Q: What surface of the target does this binder cover?

A: The target is a guanylate kinase from sordariomyceta. The 72-residue minibinder covers a glycine-rich loop, strands bearing aromatic and acidic side chains, and neighboring loops and helices rich in charge.

Q: Here is the target sequence: MAPLPPTTNPIIISGPSGVGKGTLYKLLLERHPSVFCTSISHTTRDPRPGETRDVDYYYTDMATFEKMIEEGGFVEHAKFGGNRYGTSRKMIEEMQGKGRVVVLDIEMEGVKQIHASPLSARYIFISPPSPALETLEKRLRGRGTEKEESIQKRLAQAKNEIEYSKTEGVHDIVIVNDDLEAAYKEMEDFIFGRGQKTQEQDARDGGKAGESVLD

And here is the starting binder: MTDYERFEREYRRLYAKADEFDKGYLKFLYSSVNNYEALNTFGYLFRRHHRGMAPEVRRFISKWLRIFLGDV

Backbone model:
């Protein structure tokens, strides 16, 4: 494989449910375990058997966690299963100092939190193939297991995520996951600063191919 | 039998034998499955914070997230 990515800025991967972003995330970590790492989060839960402090989590009490929120010490935090979890800026900076790239699997609200923080990151959105909303709607309707109201709420959420993903400045790249290995290669090439489009590909992607008068 | 009915049956069986730690996450999943926004948020948090859960609980959650959301 190629050497290191051009920057140690963390990688933020997001995308709607059902798009396969979790698989792409896992493949990246599995294929480059010496380059990428997951975060070591703070949590308010107690250690579990087999867990090691400062390896699995930074364990803290609720008061300390809330003080860190107040002081802007987290780039994102959330509640989960009756506990708190957060990604500290200090942890990311420590991993960067070791030459590692932290990868975060983040949904839309977490992306908004991270953008609002001082963290410099690279943002990747994983998209379903076009037409994205019609593909999702067909899948949601393919079983008769959900009420129309539920389907519409799911489509509305997916629409919001896709519309947010197109907002200028939010994501550095949008990768369509139609074929897993192709999507992974595109993601990997972006992260490592390689696989730049040819001049031919740039022309096609520039949208000037709309000259197809005969179509 | 619908996927939700199968989910509920498996949930009840697993919940009855889970420890209090895992019950917290199982209840959170159960309350989330009928609300896509909540379930999507659960999936994000699970992918990052599944450590500490019993292997059977992790497998159950992973299975049903894949069925309901299509993510792994």
């Amino acid at each position: 494989m190629a050497p290191l990515p051009p920057t140690t800025n963390p990688i933020i991967i997001s995308g709607p449910s059902g798009v396969g972003k979790g698989t792409l995330y896992k493949l990246l970590l599995e294929r480059h375990p010496s380059v990428f790492c997951t975060s070591i989060s703070h949590t308010t839960r107690d250690p579990r058997p087999g867990e090691t402090r400062d390896v699995d989590y930074y364990y803290t009490d609720m008061a300390t966690f809330e003080k860190m929120i107040e002081e802007g010490g987290f780039v994102e935090h959330a509640k989960f299963g009756g506990n708190r979890y957060g990604t500290s800026r200090k942890m990311i900076e420590e991993m960067q100092g070791k030459g590692r790239v932290v990868v975060l699997d983040i949904e839309m609200e977490g992306v908004k939190q991270i953008h609002a923080s001082p963290l410099s990151a690279r943002y990747i959105f994983i998209s379903p193939p076009s037409p994205a909303l019609e593909t999702l709607e067909k899948r949601l309707r393919g079983r008769g297991t959900e009420k129309e109201e539920s389907i519409q709420k799911r489509l509305a959420q997916a629409k919001n995520e896709i519309e947010y993903s197109k907002t200028e400045g939010v994501h550095d790249i949008v990768i369509v996951n139609d074929d897993l290995e192709a999507a992974y290669k595109e993601m990997e090439d972006f992260i490592f600063g390689r696989g730049q489009k040819t001049q031919e590909q740039d022309a096609r992607d520039g949208g000037k191919a709309g000259e197809s008068v005969l179509d | 039998m619908t996927d939700y009915e199968r989910f509920e049956r498996e949930y009840r069986r697993l919940y009855a034998k889970a420890d209090e730690f895992d019950k917290g996450y199982l209840k959170f999943l159960y309350s989330s499955v009928n609300n896509y926004e909540a379930l999507n948020t659960f999936g994000y948090l699970f992918r990052r914070h599944h450590r500490g859960m019993a292997p059977e609980v992790r497998r159950f959650i992973s299975k049903w997230l894949r069925i309901f959301l299509g993510d792994v």

How is each step judged?

A: Against the best design so far. The structures are models, and every verdict on binding is a prediction from the modeled interface, not a measurement.

Q: What does arginine in place of the binder's Thr41 do?

A: Predicted affinity is higher. Threonine only grazes the target's Glu107, whereas the longer, positive arginine forms a salt bridge with it, which probably explains the gain. Arg41 is kept.

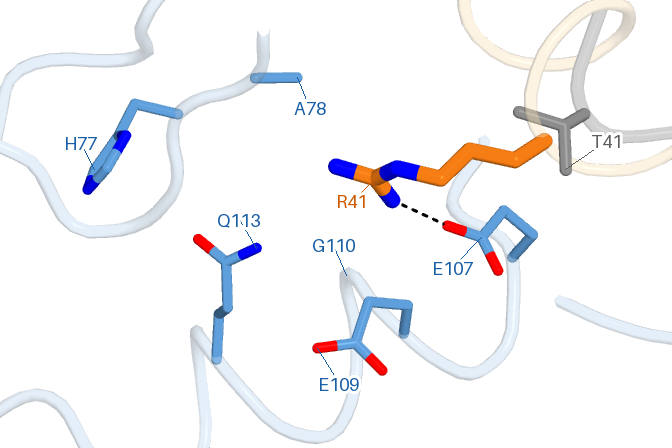
Arginine (orange) in place of Thr41 (gray), with target residues including Glu107 and Glu109 in blue. Each close-up shows one of several predicted models, with close polar atoms joined by dashes; the text goes by what most predictions agree on, which may be fewer bonds.

Q: And serine in place of Glu37?

A: The ranking is about the same. Both side chains merely brush the target around Gln157. Binder Phe68 gains a backbone hydrogen bond to target Arg143 without evident benefit, and Glu37 stays.

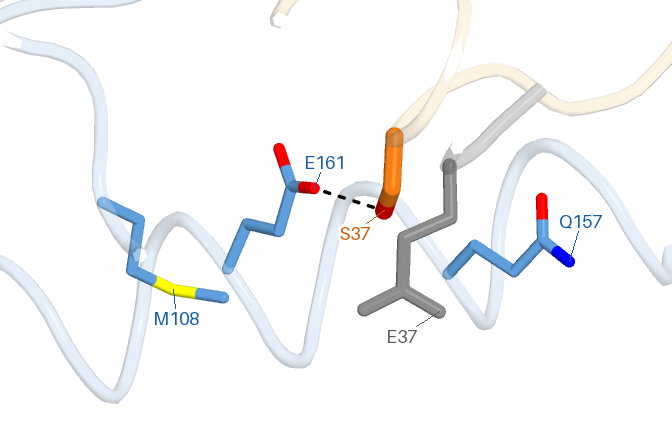
Serine in place of Glu37, near target Met108, Gln157 and Glu161.

Q: What about phenylalanine in place of Tyr36?

A: Predicted affinity is essentially unchanged. The ring still rests against target Arg154, trading Lys153 for Gln157, so the hydroxyl appears dispensable. The substitution is not adopted.

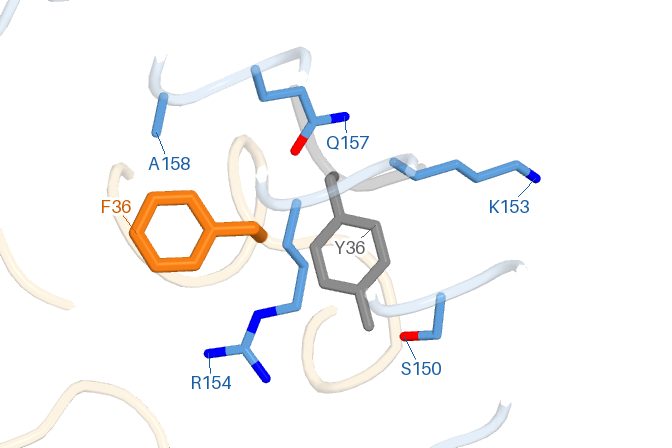
Phenylalanine in place of Tyr36, beside target Lys153, Arg154 and Gln157.

Q: How does methionine in place of the binder's Arg48 fare?

A: It is predicted to bind far more weakly. Arginine forms a salt bridge with target Glu76 and hydrogen bonds with Ser39, Ser41 and Thr87. Uncharged methionine cannot reproduce that network, a likely cause, though its own placement is uncertain. Arginine stays.

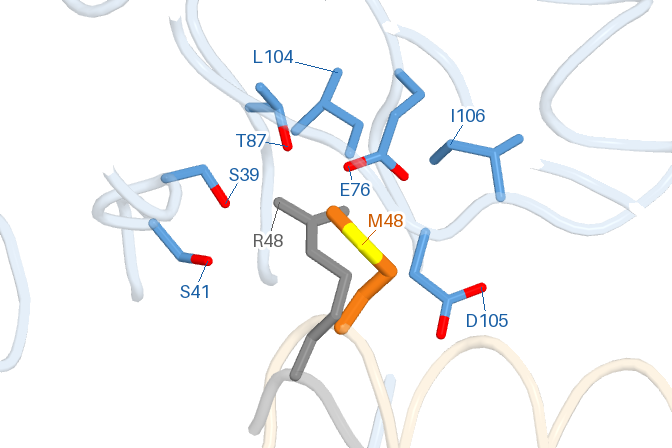
Methionine in place of binder Arg48, with target Ser39, Ser41, Glu76 and Thr87.

Q: What of glycine in place of Tyr36, with glutamate in place of Asn40?

A: The pair ranks lower and is dropped. Glycine gives up the ring's packing against target Lys153 and Arg154. Glutamate gains a hydrogen bond to the backbone of target Ser17 but sits near the similarly negative Glu161. Either lost packing or repulsion could contribute.

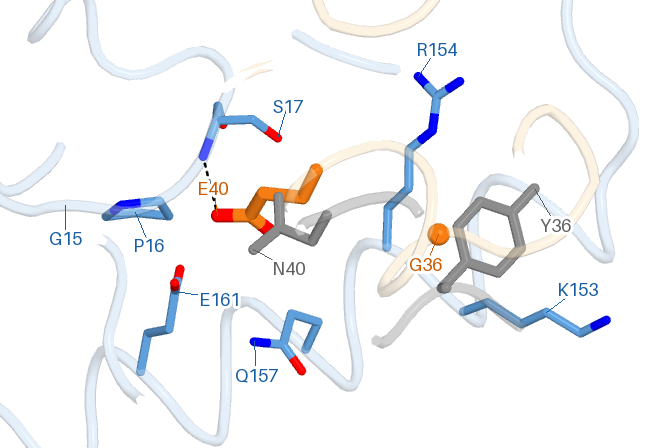
Glutamate in place of Asn40 and glycine in place of Tyr36, with target Ser17, Arg154 and Glu161.

Q: And tyrosine in place of the binder's Arg48?

A: Predicted affinity is much lower, so arginine remains. Tyrosine cannot be placed reliably, but like methionine it lacks the positive charge that pairs with target Glu76.

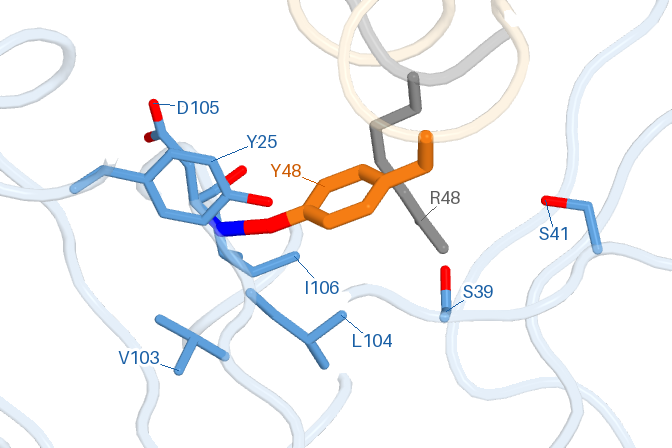
Tyrosine in place of binder Arg48, with target Ser39, Ser41 and Asp105.

Q: What about threonine in place of Phe21, plus proline in place of Tyr36?

A: The design ranks about level, and neither is kept. Threonine retains contact with target Arg48 but loses Arg45, while proline covers target Lys153 and Arg154 as tyrosine does. Elsewhere, binder Asp22 gains a salt bridge and binder Arg51 loses one, so gains and losses may cancel.

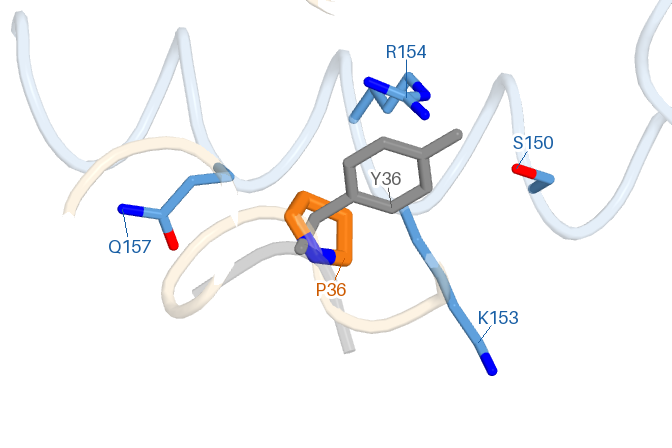
Proline in place of Tyr36, near target Lys153, Arg154 and Gln157.

Q: Suppose a step puts tryptophan in place of Tyr36 and methionine in place of Tyr44?

A: That is expected to hurt badly, and both are discarded. Tryptophan still finds packing, but methionine keeps only Glu107 of Tyr44's target partners, losing Asp105 and Ile106. Binder Arg48 also loses hydrogen bonds to target Ser39 and Thr87. That disturbance may matter, though neither substitution can be singled out.

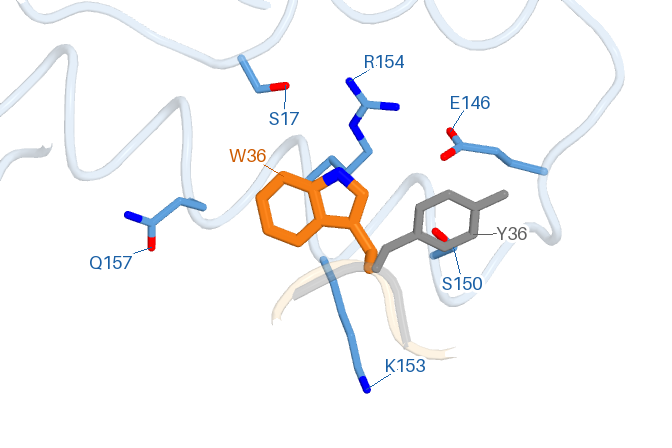
Tryptophan in place of Tyr36, with the old binder laid onto the new pose, near target Ser17, Arg154 and Gln157.

Q: How about aspartate in place of Phe28, with serine in place of Glu37?

A: This design is predicted to bind more tightly, and both carry forward. Aspartate exchanges packing against target Phe80 for a hydrogen bond to the Gly81 backbone. The backbones of binder Ile67 and Phe68 also gain bonds to target Arg143. Since Ser37 alone is neutral, Asp28 or the combination seems responsible.

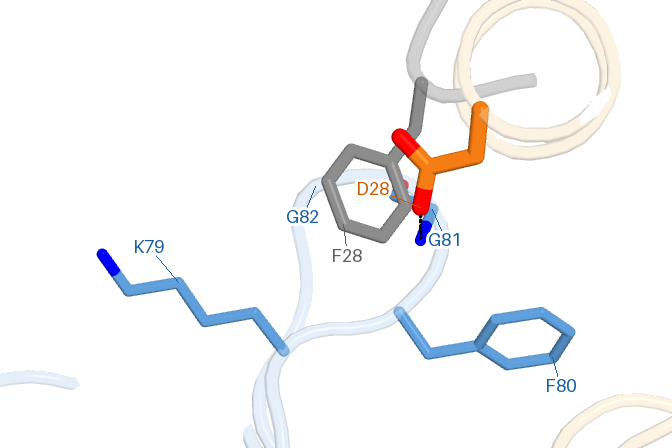
Aspartate in place of Phe28, beside target Phe80 and Gly81.

Q: What follows from isoleucine in place of Leu45 and tryptophan in place of Arg66?

A: They are predicted to impair binding severely and are dropped. Leucine lies against target Ala78 and Phe80, whereas isoleucine, branched nearer the backbone, reaches only Phe80. Binder Tyr25 and Asp71 also lose hydrogen bonds. Position 66 has no lasting target contact either way, but an indirect effect remains possible.

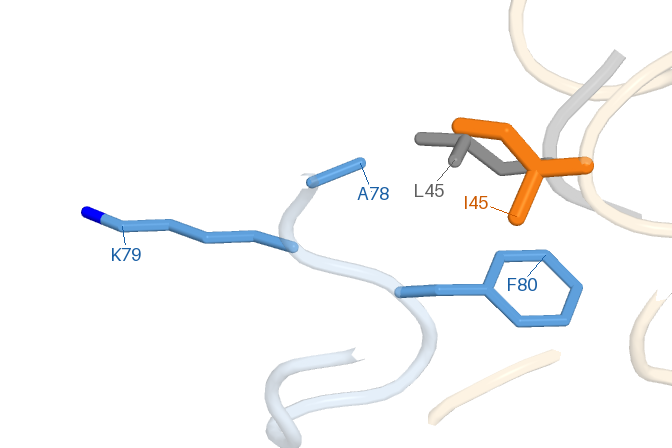
Isoleucine in place of Leu45, with target Ala78, Lys79 and Phe80.

Q: And methionine in place of Ile61?

A: No real change is predicted, and Ile61 stays. Neither residue engages the target consistently. Binder Asp71 loses its hydrogen bond to target Gly18, apparently at little cost.

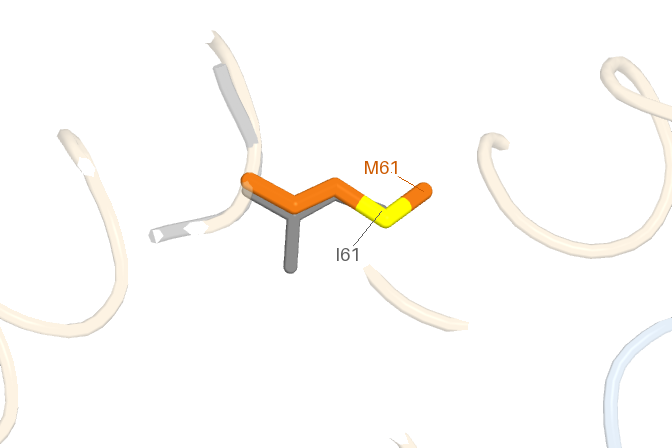
Methionine in place of Ile61, with no target residue close enough to draw.

Q: What about arginine in place of Tyr36, with lysine in place of Phe68?

A: The pair ranks far lower and is set aside. Arginine packs less broadly than tyrosine, and position 68 loses its backbone hydrogen bonds to target Arg143 and Arg154. Both substitutions bring positive charge to an already positive surface, a plausible penalty that cannot be divided between them.

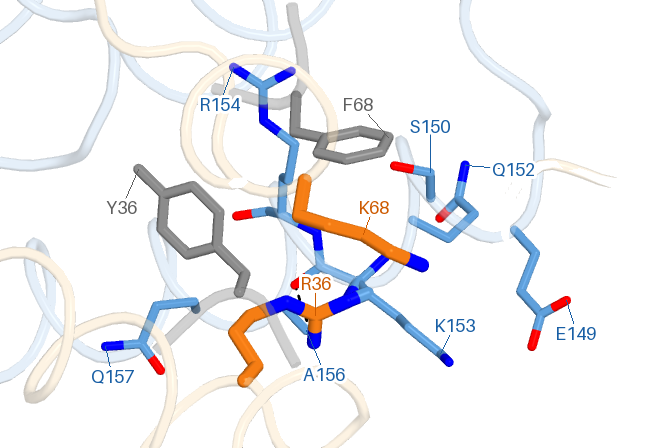
Arginine in place of Tyr36 and lysine in place of Phe68, near target Lys153, Arg154 and Gln157.

Q: What does glutamate in place of Asn40 do alone?

A: Predicted affinity holds about steady, and Asn40 is retained. Asparagine bonds to target Ser17, and glutamate bonds to that residue's backbone. Glutamate alone may therefore not explain the earlier decline alongside Gly36, although the surrounding design now differs.

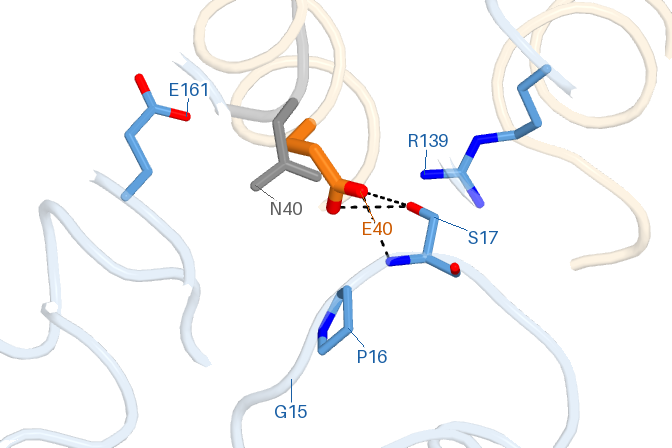
Glutamate in place of Asn40, with target Ser17 and Glu161.

Q: And tyrosine in place of Arg41, with glutamate in place of the binder's Arg48?

A: Binding is predicted to be weaker, so both arginines stay. Tyrosine lies against target Glu107 and Glu109, but the salt bridges to Glu107 and Glu76 disappear. The new glutamate also approaches target Asp105, where like charges probably repel.

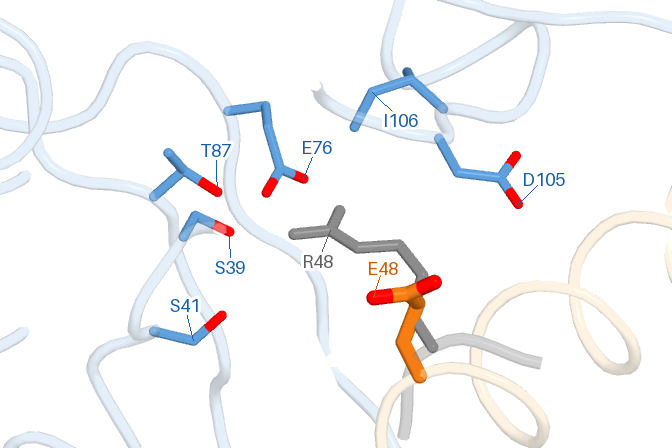
Glutamate in place of binder Arg48, with target Glu76, Thr87 and Asp105.

Q: How do histidine in place of the binder's Tyr25 and asparagine in place of His49 fare?

A: Predicted affinity is far lower, and neither is adopted. Histidine stays against target Phe80 and Gly81 but loses tyrosine's hydrogen bonds to Asn83 and Tyr85. The smaller asparagine keeps a hydrogen bond to target Tyr57 but no longer packs against it. Either loss could matter.

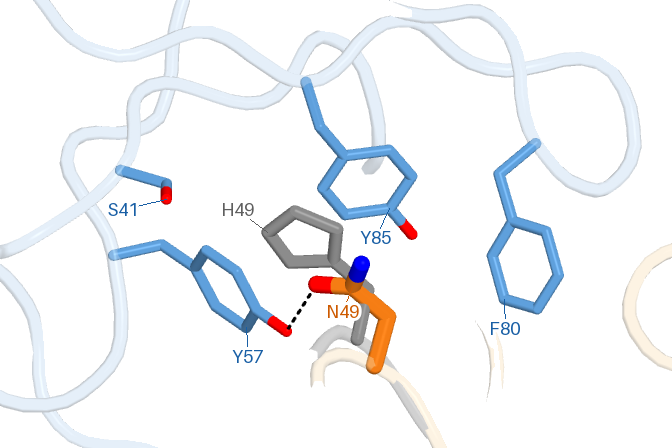
Asparagine in place of His49, among target Tyr57, Phe80 and Tyr85.

Q: What about glycine in place of Tyr36, with serine in place of Tyr44?

A: Together they are predicted to improve binding, and both are kept. Serine gives up tyrosine's contacts with target Gly15 and Ile106, but its small side chain hydrogen bonds to Lys21 and Asp105. Glycine sheds most contact at position 36, while binder Ser37 settles against target Lys153 and binder Arg48 against target Asp105. The new polar bonds may outweigh the lost packing, but neither substitution is tested alone.

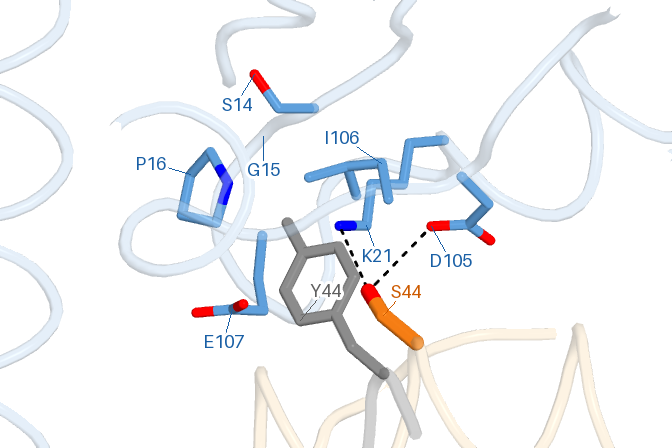
Serine in place of Tyr44, with target Lys21, Asp105 and Glu107.

Q: And phenylalanine in place of the binder's Tyr25, with alanine in place of Ser37?

A: The ranking hardly moves, so neither is kept. Alanine preserves contact with target Lys153. Phenylalanine stays against target Phe80 and Gly81 without the bonds to Asn83 and Tyr85, suggesting that losing those bonds does not by itself explain the histidine and asparagine result.

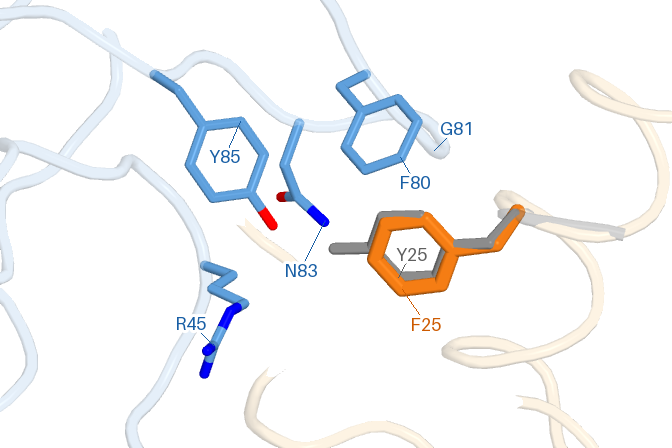
Phenylalanine in place of binder Tyr25, with target Phe80, Gly81, Asn83 and Tyr85.

Q: Which design ranks highest overall?

A: The one carrying Asp28, Gly36, Ser37, Arg41 and Ser44, which is predicted to bind far more tightly than the start. Its sequence is: MTDYERFEREYRRLYAKADEFDKGYLKDLYSSVNNGSALNRFGSLFRRHHRGMAPEVRRFISKWLRIFLGDV

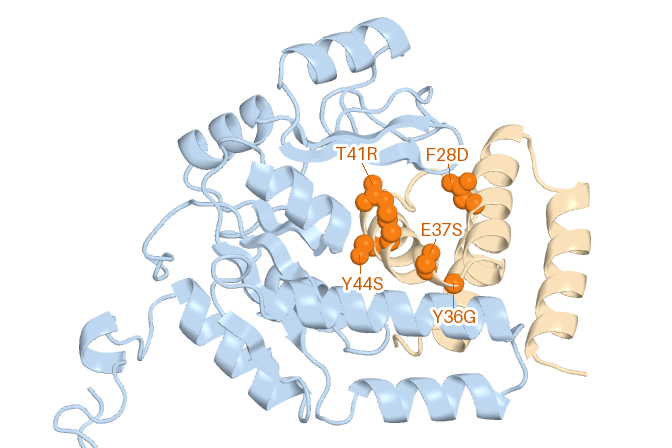
The final complex, with the target pale blue, the binder pale orange and side chains that differ from the start as orange spheres.

Q: What does this target want from a binder?

A: The predictions favor a third helix that complements the target's acidic patch. Binder Arg48 facing Glu76 has the clearest support, followed by Arg41 facing Glu107. A small, polar Ser44 near target Lys21 and Asp105 is favored alongside Gly36.

Around target Phe80, they favor retaining the binder's Leu45, His49 and a tyrosine or phenylalanine at 25, with Asp28 bonding to the nearby target backbone, though this evidence comes from paired substitutions. Binder position 36 needs no aromatic ring, and positions 37, 40 and 61 tolerate some change.

They disfavor removing binder Arg48's positive charge and, less certainly, adding positive charge near target Lys153 and Arg154 or thinning the packing against target Ala78 and Tyr57.